# A nanobody against a Xanthocytophaga DUF2493 protein

The target, a DUF2493 domain-containing protein from Xanthocytophaga: MRLAITGSRSIQECAELQEELERLPITEMIHGGAAGVDQLAAAWAISKGIKVTEIKPDYTTYGAGAPHIRNSEIVKQADKVLACWDGESKGTASTIKKAEANGKLLKVITYKPEKQIEQPPEQLELW

The starting nanobody: EVQLVESGGGLVQAGGSLRLSCVASGITYGLDFMAWYRQPPGNERDWVATIYDDETSYADSVKGRFTVSRDNAKNTLYLQMNSLEPEDTATYYCWDAILFIWGQGTLVTVSS

A model of the two together, with the target as the first chain:
């Protein structure tokens, strides 16, 4: 199964994500190269010897809307999509909507990180 | 069952304006993630503009001349094209980024 992973940048750990991944017959993991969930899932897949495909936004071609186009490509290439979502990030919500509309949404793991440590300002998320 | 139908194409003189429409039927998610592409004669399909939620982005070649908008009550996406140039001659397509479907296209011809 070609599994796409999407999720919030705010999530730095998620035991439920690993538990779900261990149950699935994954032959390829597809992700967007973002921080958080994407990196957790990619590290897990590498540890299992599973093929990892990273699809980054093409800002040169699509400008500021590139993450949106990239997320459509991720869902299009995948057989199923697994999401790990903080309930707030718009990029993850958009990808969940795409997966659901195409009948590819396996599960949304809703995970609220414990107390957030104040961090330096980050750039606007465009994906 | 979902369809996108473009209209509003035609022949226009350079410097003129056109407004293209894309009527969507069978879409339950609204027009939150849509794009316009164009295919010049004998060339590949090129990206023109994207609308995503409350944001828009444009190809450099159309910035300041083209404006994308939507009317969710009519399930219609619009492309307002101003200051048209012969290089804008193409078949214009709308694309739904949620379902990955294309319209049939509408031809725009800009004469010098």
């Amino acid at each position: 199964m070609r599994l796409a992973i999407t999720g919030s940048r705010s999530i730095q750990e998620c035991a439920e994500l690993q538990e779900e991944l261990e149950r699935l017959p994954i032959t390829e993991m597809i992700h967007g190269g973002a921080a958080g969930v994407d990196q957790l899932a990619a590290a897990w897949a590498i540890s299992k010897g599973i093929k990892v495909t990273e699809i980054k936004p093409d800002y040169t071609t699509y400008g500021a809307g590139a993450p949106h186009i990239r997320n459509s490509e991720i869902v299009k290439q995948a057989d199923k999509v697994l999401a790990c979502w903080d309930g707030e990030s718009k990029g993850t919500a958009s990808t969940i909507k795409k997966a659901e509309a195409n009948g590819k949404l396996l599960k949304v793991i809703t995970y609220k990180p414990e107390k957030q440590i104040e961090q330096p300002p980050e750039q606007l998320e465009l994906w | 069952e979902v369809q996108l139908v473009e209209s509003g194409g035609g022949l226009v003189q350079a410097g003129g304006s056109l407004r293209l429409s894309c009527v969507a039927s069978g879409i339950t998610y609204g027009l939150d993630f849509m794009a316009w592409y164009r295919q010049p004669p004998g060339n590949e399909r090129d990206w023109v503009a994207t609308i995503y939620d409350d944001e828009t982005s444009y190809a450099d070649s159309v910035k300041g001349r083209f404006t994308v908008s939507r009317d969710n009550a009519k399930n219609t996406l619009y492309l307002q094209m101003n200051s048209l140039e012969p290089e804008d001659t193409a078949t214009y397509y709308c694309w739904d980024a949620i379902l990955f479907i294309w319209g049939q296209g509408t031809l725009v011809t800009v004469s010098s």

Residues are numbered sequentially along each chain, without an antibody numbering scheme. All structures and binding outcomes here are computed predictions, and none has been measured.

## The site

The site is largely helical. At the start, the binder's framework residue W47 rests on target T61 and Y62, and Y52 in CDR2 lies against target G65 and H68. In CDR1, F33 meets target H68 and S94, while Y29 and D32 engage target K97, the aspartate through a salt bridge. CDR3, from W95 to F100, covers target I69, S72, V75, K76, K97, K98, A101 and N102.

## CDR1 and CDR3 against the helices

F33→Y/A97→E is a better predicted binder than the starting design. Y33 keeps the phenylalanine's contacts with target H68 and S94. Where A97 made backbone hydrogen bonds to target S72 and K98, E97 lies against S72 and hydrogen-bonds to it, a natural pairing of carboxylate and hydroxyl. The binder gives up Y29's backbone bond to target K97, W95's contact with target I69 and L99's with target A101. Neither mutation can be credited alone, and both enter the running best.

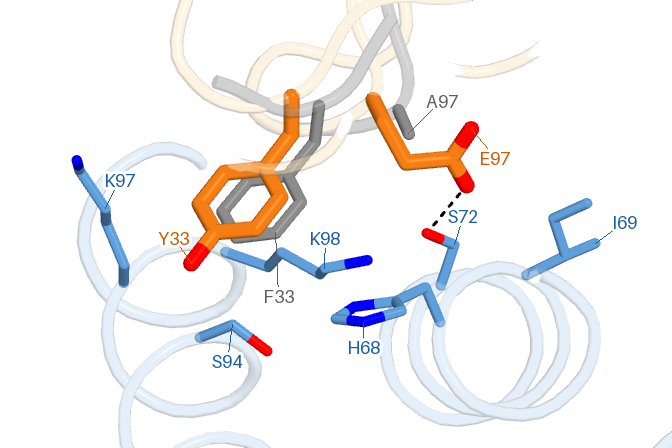
A97→E and F33→Y near target H68, S72 and S94, with old side chains gray, new ones orange and target residues blue. These views use one predicted model apiece and draw its polar contacts as dashes; the text follows the consensus of the predictions, so the two can differ.

With Y33→T/I98→K, computed binding goes down sharply. The mutant has no reliable placement, so only its former contacts can guide an explanation. Threonine is much shorter than the ring that reached target H68 and S94. I98 lay against target K97 and K98, where another lysine would bring like charges together. Either change could be responsible.

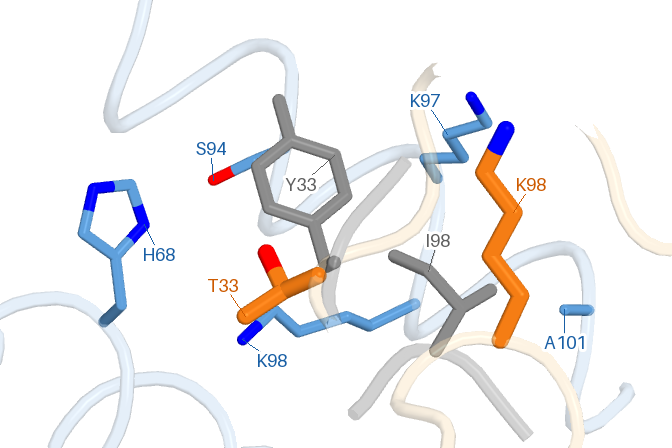
Y33→T and I98→K, laid onto the earlier design's pose, near target H68, S94, K97 and K98.

## CDR2 and CDR3 around target H68 and S72

Y52→K is strongly disfavored by the calculation, which finds no dependable binding mode. The tyrosine offered a broad, flat face to target G65 and H68, and a flexible, charged chain is probably a poor substitute for it.

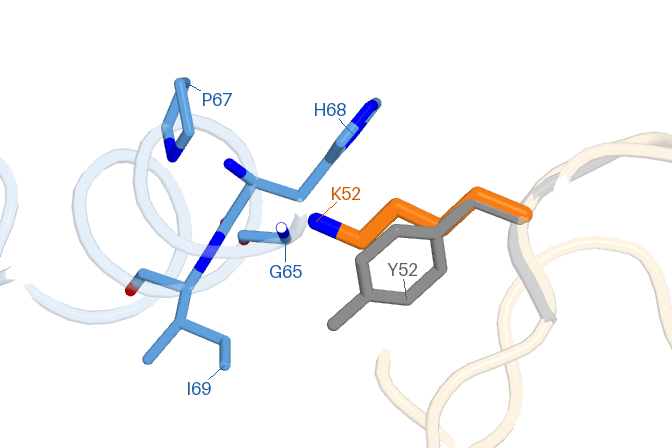
Y52→K, laid onto the earlier design's pose, near target G65, P67, H68 and I69.

The predicted effect of E97→Y/F100→R is strongly negative, and the docking becomes uncertain. The mutant loses the carboxylate beside target S72 and the ring that lay among target S72, V75, K76 and N102. Arginine would also place a positive charge near target K76, though the two mutations cannot be weighed separately.

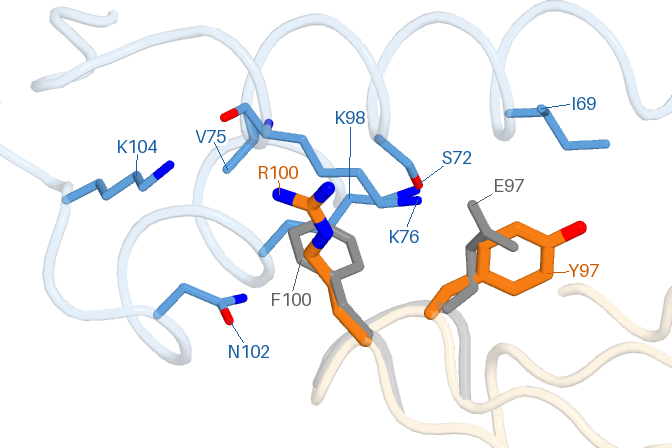
F100→R and E97→Y, laid onto the earlier design's pose, near target S72, V75, K76 and N102.

Y52→D/S57→G is a much poorer predicted binder, with no well-defined complex. S57 only grazed target A64 and G65, so the more obvious loss is the ring at 52, now a short acid. Glycine may also loosen CDR2.

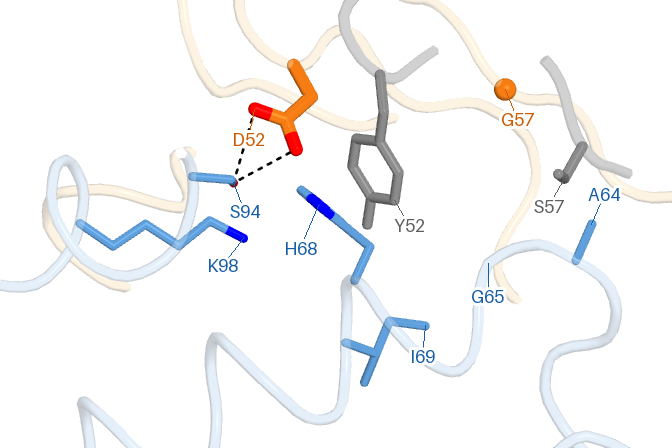
Y52→D and S57→G near target A64, G65 and H68.

## The margins, at target A64 and A101

S57→G/L99→W is predicted to be highly deleterious and cannot be placed with confidence. Both original residues were peripheral, with L99 just brushing target A101 and N102. Such faint contacts do not explain so large a loss.

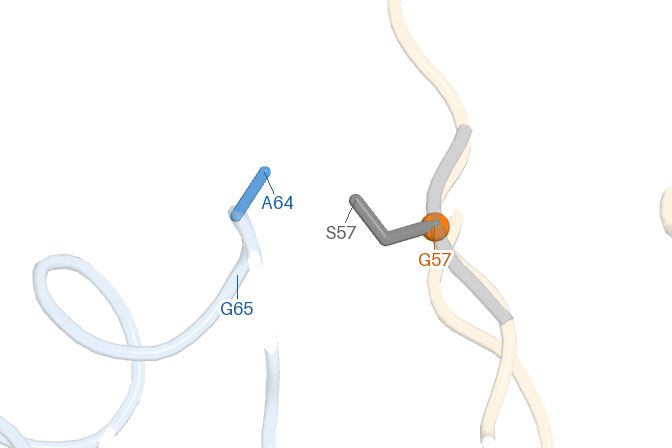
S57→G, laid onto the earlier design's pose, near target A64 and G65.

For L99→P, computed binding falls steeply, and no trustworthy pose emerges. Since the leucine hardly meets the target, the cause may lie in the backbone. Proline restricts the chain and removes an amide hydrogen, which could displace the neighboring binder residues I98 and F100.

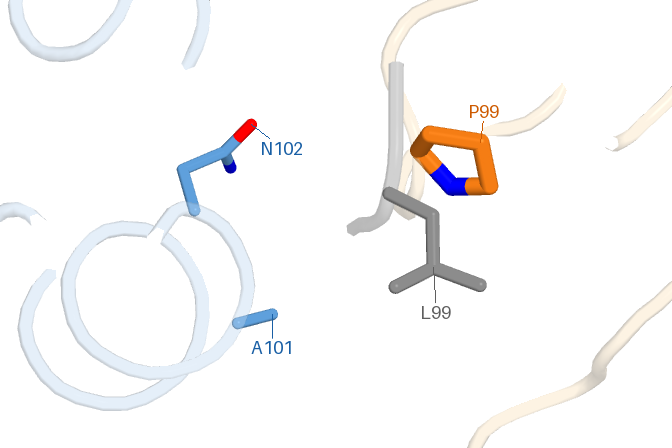
L99→P near target A101 and N102.

S57→W is favored by the calculation. The serine scarcely reached target A64 and G65, whereas the indole covers both and extends to target H68. Alanine and glycine leave an open surface that a large, flat ring can approach closely. The binder's Y52 also shifts, leaving target G65 to lie against target S94 and hydrogen-bond to target S94 and K98. The gain may reflect both changes, and W57 joins the running best.

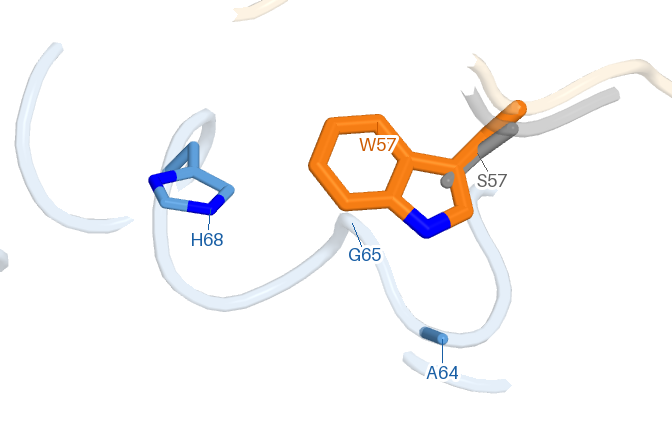
S57→W near target A64, G65 and H68.

T50→I is a poorer predicted binder. It turns a glancing contact with target I69 into a full nonpolar one, so the contacts do not account for the decline. Touching more of the target is not necessarily an improvement.

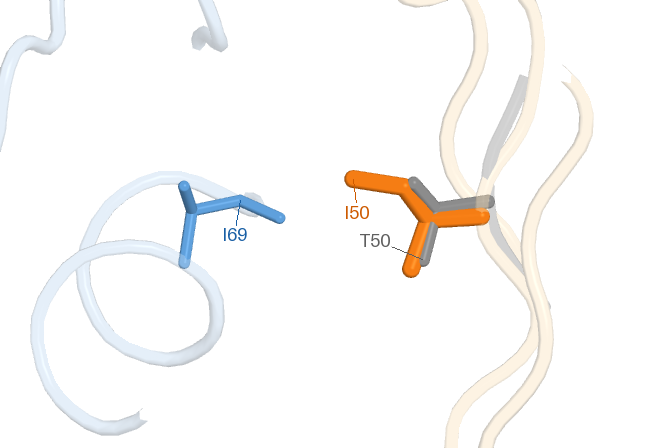
T50→I beside target I69.

## The aromatic residues at binder positions 52 and 100

Y52→Q/F100→Y has a large negative predicted effect, leaving the binder's position unresolved. Glutamine removes the ring that lay against target H68 and S94, while tyrosine adds a hydroxyl to the ring near target V75. Their shares of the loss cannot be told apart.

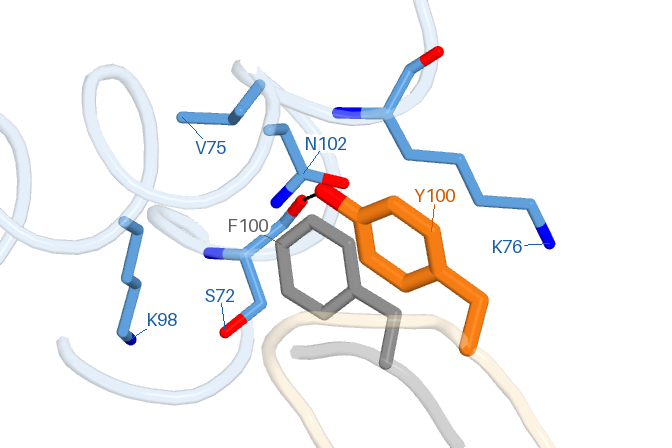
F100→Y near target S72, V75, K76, K98 and N102.

Y52→S/F100→Y is heavily disfavored in the prediction and likewise lacks a credible pose. Serine retains a hydroxyl, but is presumably too short to bring it to target S94 and K98. Because position 52 changes again, the effect of Y100 itself remains unknown.

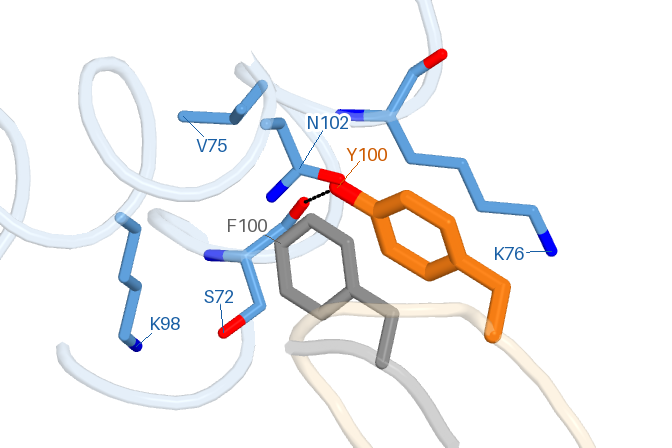
F100→Y among target S72, V75, K76, K98 and N102.

With Y52→Q alone, computed binding drops markedly. Q52 still touches target H68 and hydrogen-bonds to it, but loses the tyrosine's interactions with target S94 and K98. Elsewhere, the binder's Y33 gains contact with target K98, and its W95 loses contact with target K76. A new polar bond apparently cannot replace a ring spanning target H68 and S94. This mutation could by itself explain the earlier result for Y52→Q/F100→Y.

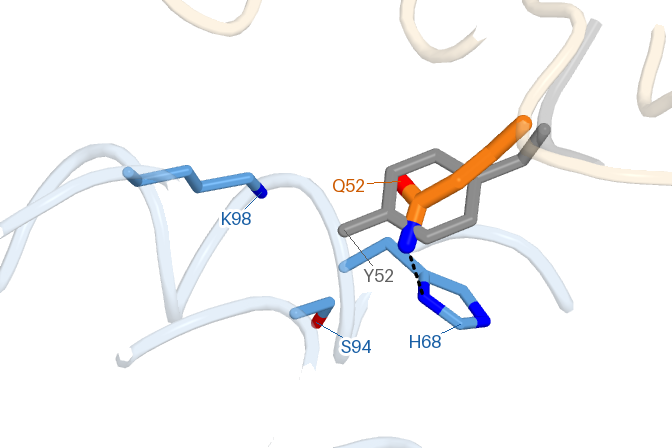
Y52→Q near target H68, S94 and K98.

F100→A is predicted to be severely deleterious, with no convincing arrangement of the complex. A methyl group cannot cover target S72, V75, K76 and N102 as the phenyl ring did. This single mutation suggests that F100 anchors CDR3.

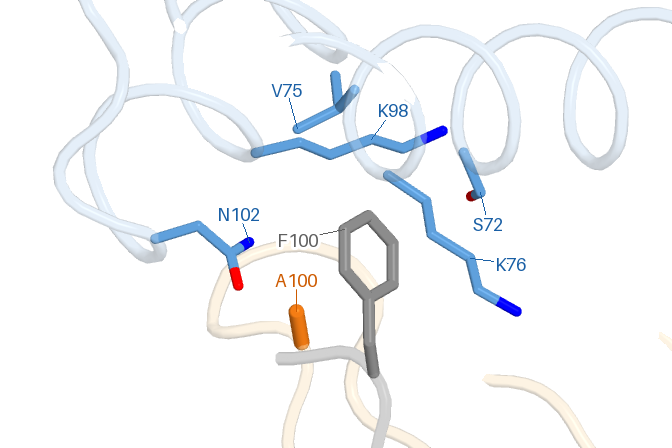
F100→A near target S72, V75, K76, K98 and N102.

Y52→S/F100→V is a far poorer predicted binder whose docking is uncertain. Valine is nonpolar but has much less reach than phenylalanine. With both rings removed together, the result fits a need for large side chains without testing valine separately.

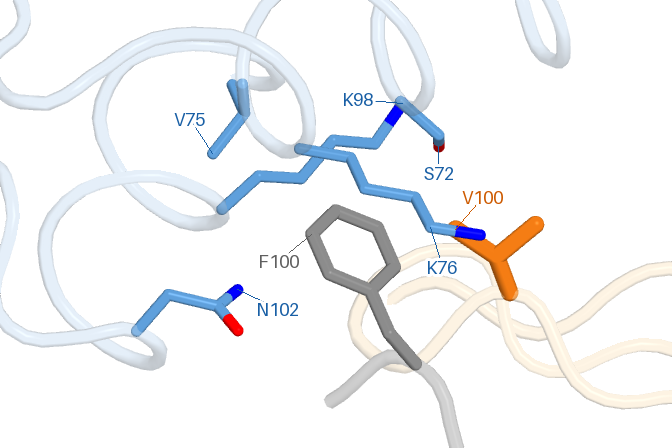
F100→V near target S72, V75, K76, K98 and N102.

## CDR1 and its neighbors, from target I69 to K97

The predicted effect of D32→T/Y33→V is large and negative. In the running best, D32 has no persistent target contact, and Y33 now lies against target S94 and K97. T32 only skims target K97, and V33 only skims target S94. The binder's Y52 trades its hydrogen bonds to target S94 and K98 for one to the backbone of target K90. Valine, like the threonine tried earlier, is short and branched near the backbone, and may leave this space underfilled.

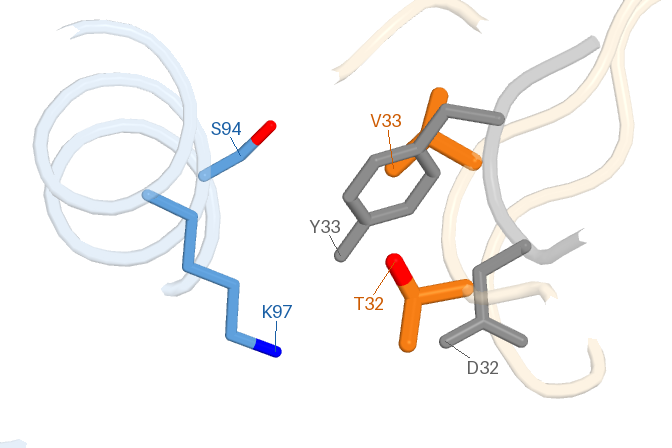
Y33→V and D32→T near target S94 and K97.

D32→N/I98→V is disfavored by the calculation. V98 preserves the backbone hydrogen bond to target N102 but loses the isoleucine's contact with target K97 and K98, whose hydrocarbon stems offer nonpolar surface. N32 makes only a faint contact with target K97, and the binder's W95 leaves target K76. Either the shorter side chain or the missing negative charge could matter.

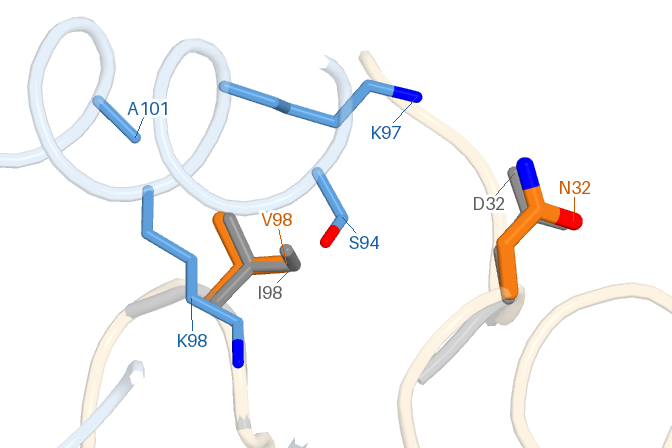
I98→V and D32→N near target S94, K97, K98 and A101.

T50→R sends computed binding far down, and the model cannot settle on a complex. The threonine sat at the edge of target I69, a nonpolar neighbor ill suited to a long, charged side chain. Together with the isoleucine result, this suggests limited room at 50.

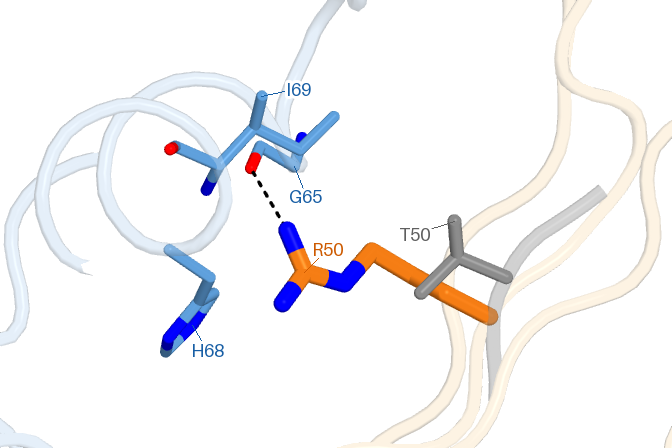
T50→R near target G65, H68 and I69.

Y33→L/Y52→F is predicted to be beneficial. L33 contacts target H68, whereas Y33 lay against target S94 and K97. F52 gives up the tyrosine's hydrogen bonds but stays against target H68 and S94 and also reaches target K90. The binder's D53 gains a salt bridge to target K90, and its E97 adds contact with target I69 and a backbone hydrogen bond to target S72. The ring at 52 thus appears to matter more than its hydroxyl, although the gain belongs to the pair. Both mutations are kept.

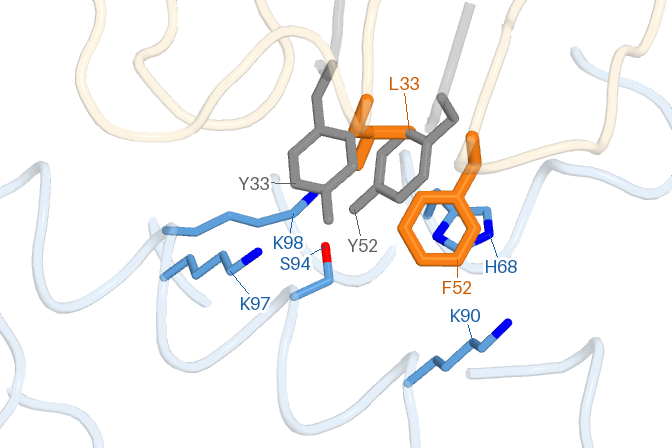
Y52→F and Y33→L near target H68, K90, S94, K97 and K98.

## The whole interface

The best design overall carries F33→L/Y52→F/S57→W/A97→E. It is a far better predicted binder than the starting nanobody, and its interface is modelled with confidence.

Its sequence: EVQLVESGGGLVQAGGSLRLSCVASGITYGLDLMAWYRQPPGNERDWVATIFDDETWYADSVKGRFTVSRDNAKNTLYLQMNSLEPEDTATYYCWDEILFIWGQGTLVTVSS

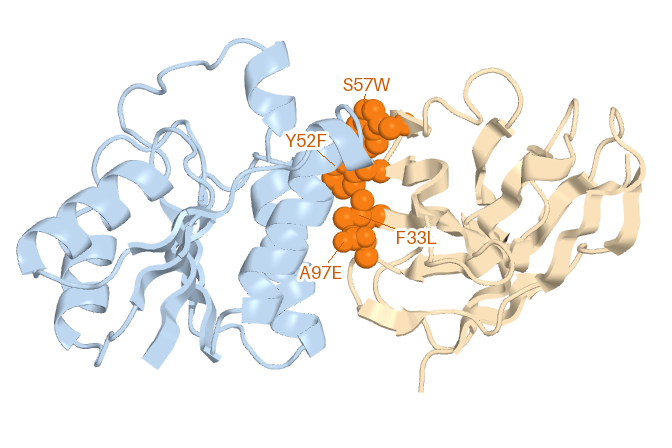
The final complex, with the target pale blue, the binder pale orange and side chains that differ from the start as orange spheres.

## What the target favors

The predictions favor nonpolar cover around target H68. This comes from an aromatic ring at binder position 52, a tryptophan at 57 that also covers target A64 and G65, and a sizeable side chain at 33, leucine in the best design. The binder's W47, never varied, extends this surface to target T61 and Y62.

In CDR3, the favored design has F100 against target V75 and its neighbors, I98 along the stems of target K97 and K98, and E97 hydrogen-bonded to target S72. The binder's D32 and D53 form modelled salt bridges to target K97 and K90, respectively, though no single mutation tests either bridge.

The calculations argue against polar or charged replacements for the ring at 52, alanine at 100, proline at 99 and larger residues at 50. Short side chains at 33 and 98 are also suspect, but were tried only in pairs. Every mutant that introduces lysine or arginine is a much poorer predicted binder, consistent with a site that already carries several lysines.